Engineer: The target is a DUF302 domain-containing protein from Bacteroidota: MEFTGIITKTSTQNFEATYQKLKSIIDNNPNLNIMLELDHQANAAKNGLDLRPTRIIVFGNPKLGTPLMQNAQTIGLDLPQKVLVHEDADGTVKVSYNDPLYLKDRHGLSESEEVLSKVVGALDKITSAATEA

The starting binder is a nanobody, numbered sequentially: QVQLVESGGGLVQPGGSLRLSCAASGIIFDDRIIGWYRQAPGKQRELVARSLSGDRAYYADSVKGRFTISRDNDKSTVYLQMNSLKPEDTAVYYCNIIVGYRRGYGAEYSWGQGTQVTVSS

Structure prediction before any mutation:
Amino acid sequence: MEFTGIITKTSTQNFEATYQKLKSIIDNNPNLNIMLELDHQANAAKNGLDLRPTRIIVFGNPKLGTPLMQNAQTIGLDLPQKVLVHEDADGTVKVSYNDPLYLKDRHGLSESEEVLSKVVGALDKITSAATEA
Amino acid sequence: QVQLVESGGGLVQPGGSLRLSCAASGIIFDDRIIGWYRQAPGKQRELVARSLSGDRAYYADSVKGRFTISRDNDKSTVYLQMNSLKPEDTAVYYCNIIVGYRRGYGAEYSWGQGTQVTVSS
């Protein structure tokens, strides 16, 4: 099932392998900085709640994010970019992220096509590499 | 090319046990998502068990507590230990591996040829 503004890919590897590969790809990119990792499953467990493996990594490049915020400051709600790794009930592993073209429409971006194209390409490349064995 | 070969099927009495094997070749096996499915005559193929990270596993409700999936990365092999077998477990058992993804169609699988399990008195 596809959701508006969300791009989802299925991984060939299990949850931990997928997440660590994603993190390694981002860590090895000199233009990206990891800003936050948040383990939703661990947080749920601290409150006595069950959640299948769900972890998000937040990362960015100010050289790409700043021009977007100069165009529409409200996109700062959706920056830095983030990628969610999550396990379905049947054990398949998914990688999901915000479609930058959806964010363009949400925040009324104009004249940002070149920067958005770079963001689209980077996210597609990173998540494709993380979900392939 | 990914190749999956199931073995270990056969005829067994109700209450008996069987151990299925799925040997994989042509891939880097470690950390791959490998599952067992079954298809009974006239029915749709259904997921039975899947190996997950951290020694966790998924099991269909119909087999939970009776079946155990395990893996041996050194042998590139996944096992399905089937205990307390019932006539309803009669099916062809297949292993598969997720090899990719197509947007709009979901996961892409490579399948073995299957091994017959028959539970009959």

Analyst: Every structure and change in binding here is computed, not measured.

Engineer: How does the variant with S53→L and Y58→L compare with the starting design?

Analyst: It falls far short in predicted affinity. In the binder's CDR2, S53 rests against target N14, and Y58 against target A89 and D90. With leucines there, no reliable binding pose emerges. Losing the small polar side chain or the aromatic ring could be responsible, and we keep both.

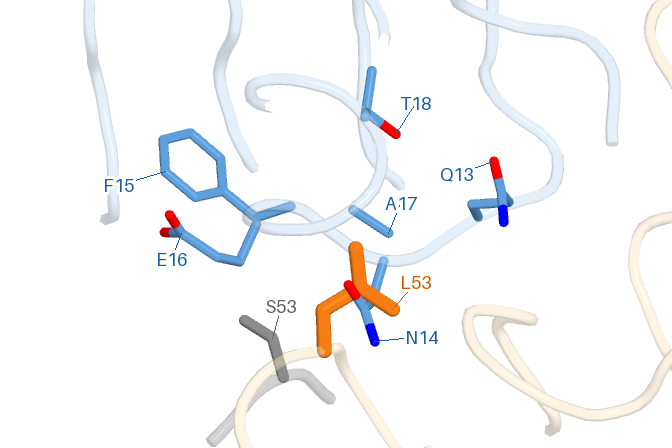
S53→L overlaid on the earlier pose near target N14 and E16, with the old side chain gray, the new one orange and target residues blue. These views use one predicted model apiece and draw its polar contacts as dashes; only those that persist from model to model count as bonds in the text.

Engineer: What is the expected outcome of I33→L?

Analyst: Probably improved binding. This CDR1 residue keeps its backbone hydrogen bond with target T12 and its packing against Q13, N14 and V93, while its side chain trades T12 for T92. Leucine branches farther from the backbone, which may suit this patch. The edit carries forward.

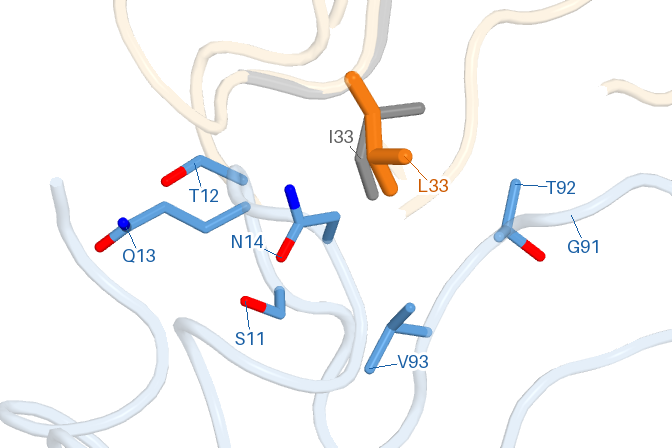
I33→L among target T12, Q13, N14, T92 and V93.

Engineer: True or false: relative to the best design so far, Y101→R would favor binding.

Analyst: False; predicted binding is about the same. In CDR3, both residues lie against target K9 and T10. Arginine adds hydrogen bonds to target S128 and T131 and a salt bridge to E132, while binder Y105 gains packing. But it also brings positive charge near target K9, which may offset the gains. Y101 stays.

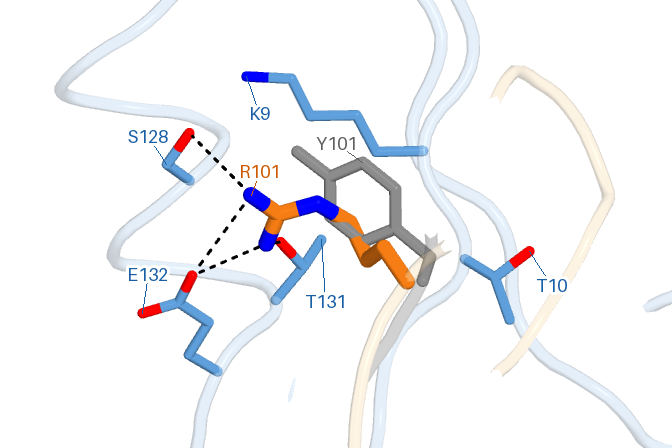
Y101→R beside target K9, T10, S128, T131 and E132.

Engineer: Claim: the R50→F variant binds better than the best design so far. Agree or disagree?

Analyst: Disagree; it is predicted to bind far worse. R50, in CDR2, hydrogen-bonds to the backbone of target D90 and sits against G91. Phenylalanine cannot donate that bond and has no charge to complement this acidic loop, which may explain why the model finds no convincing pose. We keep R50.

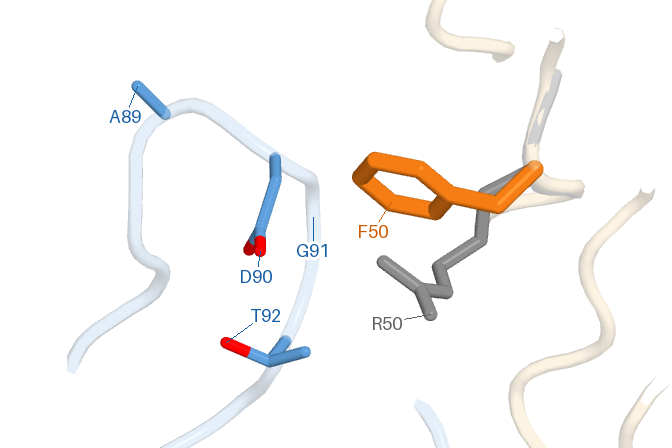
R50→F overlaid on the earlier pose near target D90 and G91.

Engineer: Before I order I98→Y, does it hurt binding?

Analyst: No, it is predicted to be essentially neutral. In CDR3, I98 touches target T12, and the larger tyrosine also reaches T10 and S11. However, binder R32 loses its hydrogen bond to T12 and its contact with A133, and binder Y101 leaves target K9. The changes seem to cancel, so I98 remains.

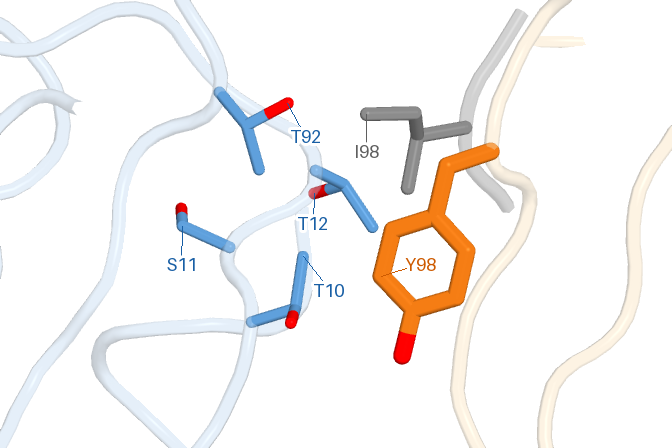
I98→Y next to target T10, S11 and T12.

Engineer: Where does R32→K with I98→V stand against the best design so far?

Analyst: Far below it in modelled affinity. R32, in CDR1, hydrogen-bonds to the backbone of target T12 and packs against T12 and A133. Lysine keeps the charge but only grazes that area, while valine still touches T12. That suggests arginine's reach and bonding geometry matter, though the edits are not separated. Neither is kept.

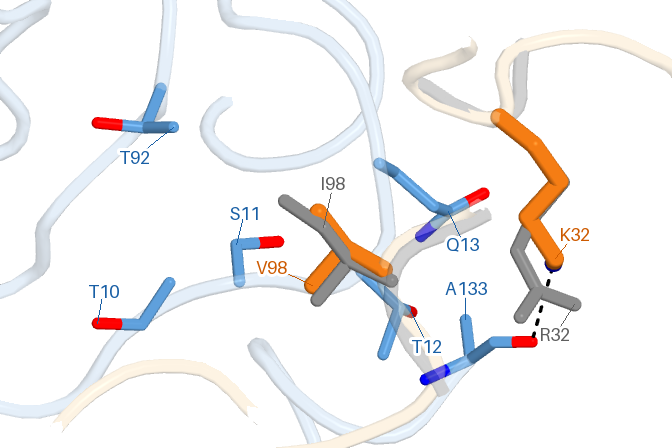
R32→K and I98→V around target T10, T12, Q13 and A133.

Engineer: What should we expect from S53→D with Y105→G?

Analyst: Probably stronger binding. D53 retains the contact with target N14 and adds a hydrogen bond to the backbone of E16, despite sitting near the negative E87. Aspartate often suits the exposed backbone amides at the start of a helix like this one.

In CDR3, Y105 has no lasting target contact, whereas G105 makes backbone hydrogen bonds with target T8 and T10. Binder G106 also bonds to T10, and binder Y101 to target S128. Glycine's flexibility may let the loop settle against the strand. Either edit could supply the gain, and both carry forward.

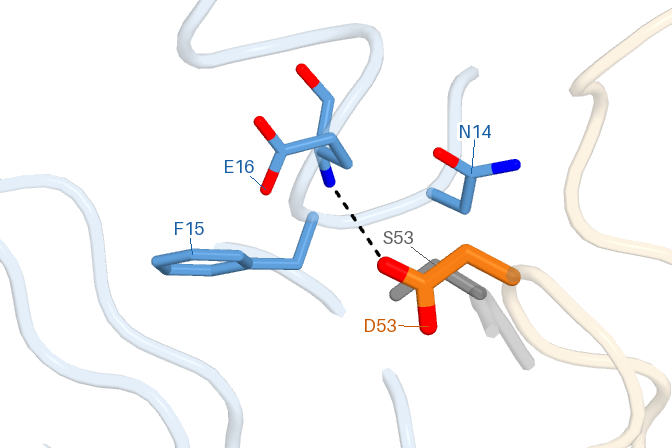
S53→D beside target N14, F15 and E16.

Engineer: True or false: R56→Y with Y101→F would favor binding.

Analyst: False; the prediction strongly disfavors it, and no dependable pose remains. The edits remove the CDR2 charge that forms a salt bridge with target E87 and the CDR3 hydroxyl that can bond to target S128. Their shares of the loss are unknown, and both are dropped.

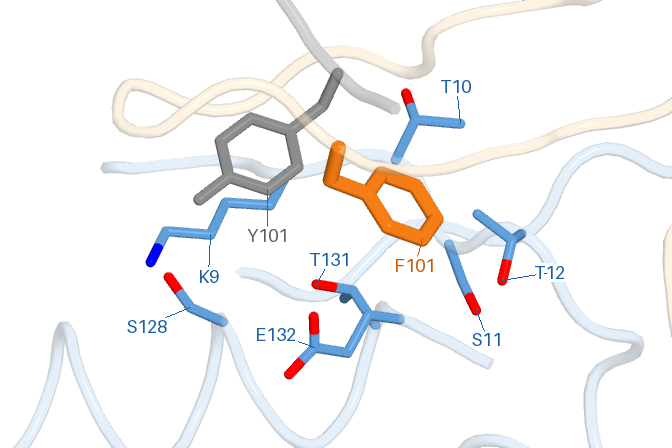
Y101→F overlaid on the earlier pose near target K9, T10 and S128.

Engineer: Claim: Y101→S beats the best design so far. Agree or disagree?

Analyst: Agree, it binds better in the model. Serine still rests against target K9 and T10, and exchanges the hydrogen bond to S128 for one to the backbone of T10. So the ring is dispensable, and a short polar side chain may hold CDR3 closer to the strand. We keep S101.

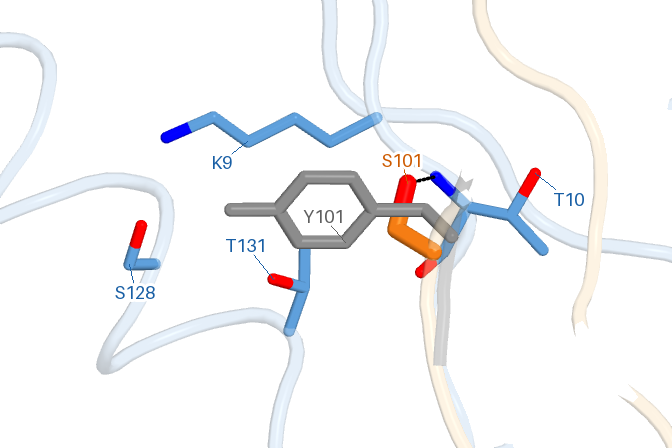
Y101→S near target K9, T10 and S128.

Engineer: Would D31→G with G105→I hurt binding?

Analyst: Yes, predicted binding suffers. In CDR1, glycine preserves the backbone bonds to target N14 but loses aspartate's side-chain bond to it and the packing against A17. I105 touches target K94 instead of bonding to T10. Binder S101 and R102 gain hydrogen bonds, but R32 and I98 lose packing. Either edit could be costly, and neither stays.

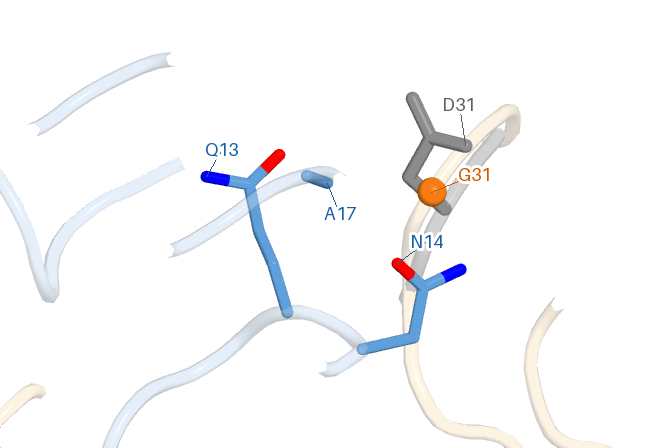
D31→G beside target Q13, N14 and A17.

Engineer: How does R32→I with G104→H compare with the best design so far?

Analyst: It falls short in computed affinity. Isoleucine cannot make arginine's hydrogen bond to target T12 and merely brushes T12 and Q13. In CDR3, H104 bonds to target E2, which glycine hardly reaches. Meanwhile, binder I98 loses target T10 and T12, and binder S101 loses its bond to T10. The new peripheral contact apparently cannot compensate, so we discard the pair.

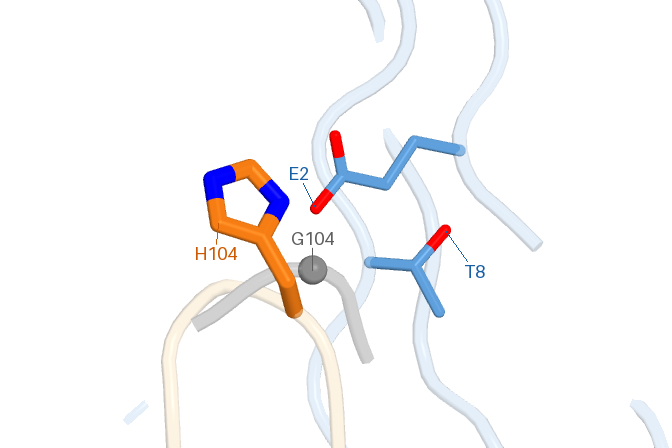
G104→H near target E2 and T8.

Engineer: What is the expected outcome of G100→E?

Analyst: Probably diminished binding. This CDR3 glycine only skims the target. Glutamate hydrogen-bonds to target T12 and the backbone of A133, and packs against E132. But binder R32 loses its own T12 bond and A133 contact, and binder I98 leaves target T10. The new side chain seems to compete for occupied space, so G100 stays.

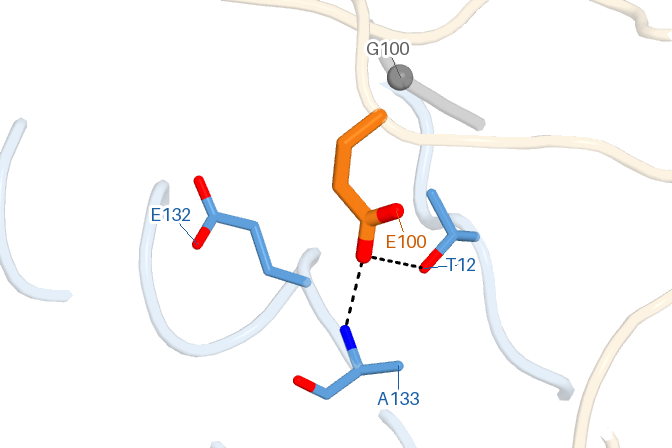
G100→E among target T12, E132 and A133.

Engineer: True or false: D53→E would favor binding.

Analyst: False; predicted binding is little affected. Both acids touch target N14 and bond to the backbone of F15 and E16. The nearby like charge just changes from target E87 to E16. Either length seems to serve, and we keep D53.

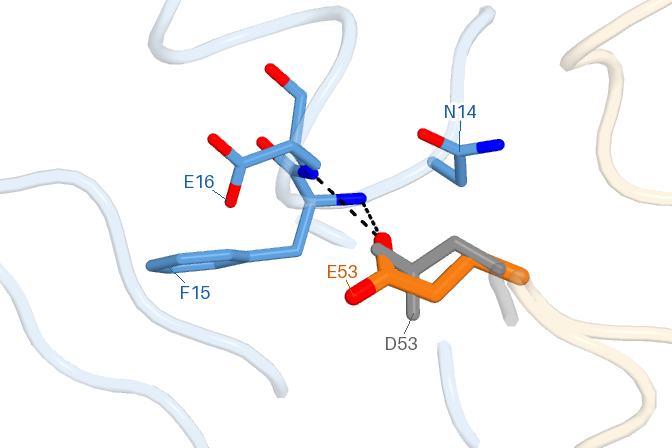
D53→E beside target N14, F15 and E16.

Engineer: Claim: the Y109→P variant is a better binder. Agree or disagree?

Analyst: Disagree; it is expected to bind worse. Y109, in CDR3, has only a glancing contact with target T92, yet with proline there, binder I98 loses target T10 and T92, and binder S101 loses its T10 bond. Proline restricts the backbone and lacks an amide hydrogen, so it may distort the loop. Y109 remains.

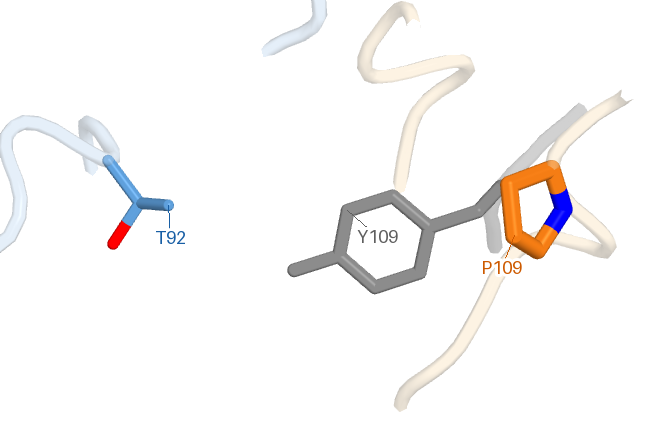
Y109→P near target T92.

Engineer: Before I order I98→S, does it hurt binding?

Analyst: Yes, the modelled binding weakens. I98 now packs against target T10, T12 and T92, while serine reaches only T12. Binder R32 also loses its T12 bond and A133 contact, and binder S101 leaves target K9. Since tyrosine was tolerated, this position probably needs bulk. We keep I98.

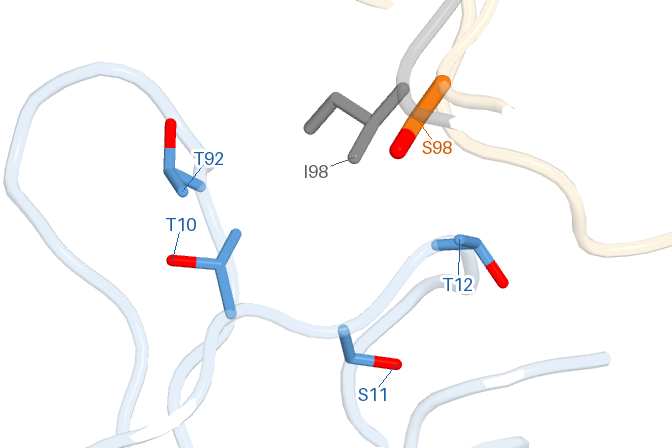
I98→S among target T10, T12 and T92.

Engineer: Which design is best overall?

Analyst: The one carrying I33→L, S53→D, Y101→S and Y105→G, which has a confidently modelled interface and is predicted to bind far better than the start: QVQLVESGGGLVQPGGSLRLSCAASGIIFDDRLIGWYRQAPGKQRELVARSLDGDRAYYADSVKGRFTISRDNDKSTVYLQMNSLKPEDTAVYYCNIIVGSRRGGGAEYSWGQGTQVTVSS

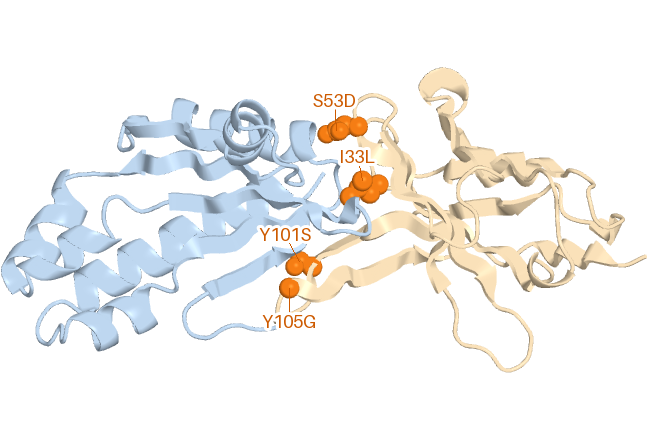
The final complex, with the target pale blue, the binder pale orange and side chains that differ from the start as orange spheres.

Engineer: What does this target want from a binder?

Analyst: The predictions favor hydrogen bonds along the target's T10 to E16 stretch, particularly to its backbone, supported by close packing. On the binder, that means leucine at 33, a bulky hydrophobic residue at 98 and a small polar serine at 101. Variants with paired edits also point, less certainly, to D31, R32, an acid at 53 and a flexible G105.

Beside that stretch, the target's acidic E87 to G91 region is met by binder R50, R56 and Y58, with the clearest evidence for R50. The predictions argue against replacing these arginines with aromatics, shrinking I98 to serine, crowding position 100 with glutamate or putting proline at 109. Here, new contacts tend not to pay when they displace existing ones around target T10 and T12.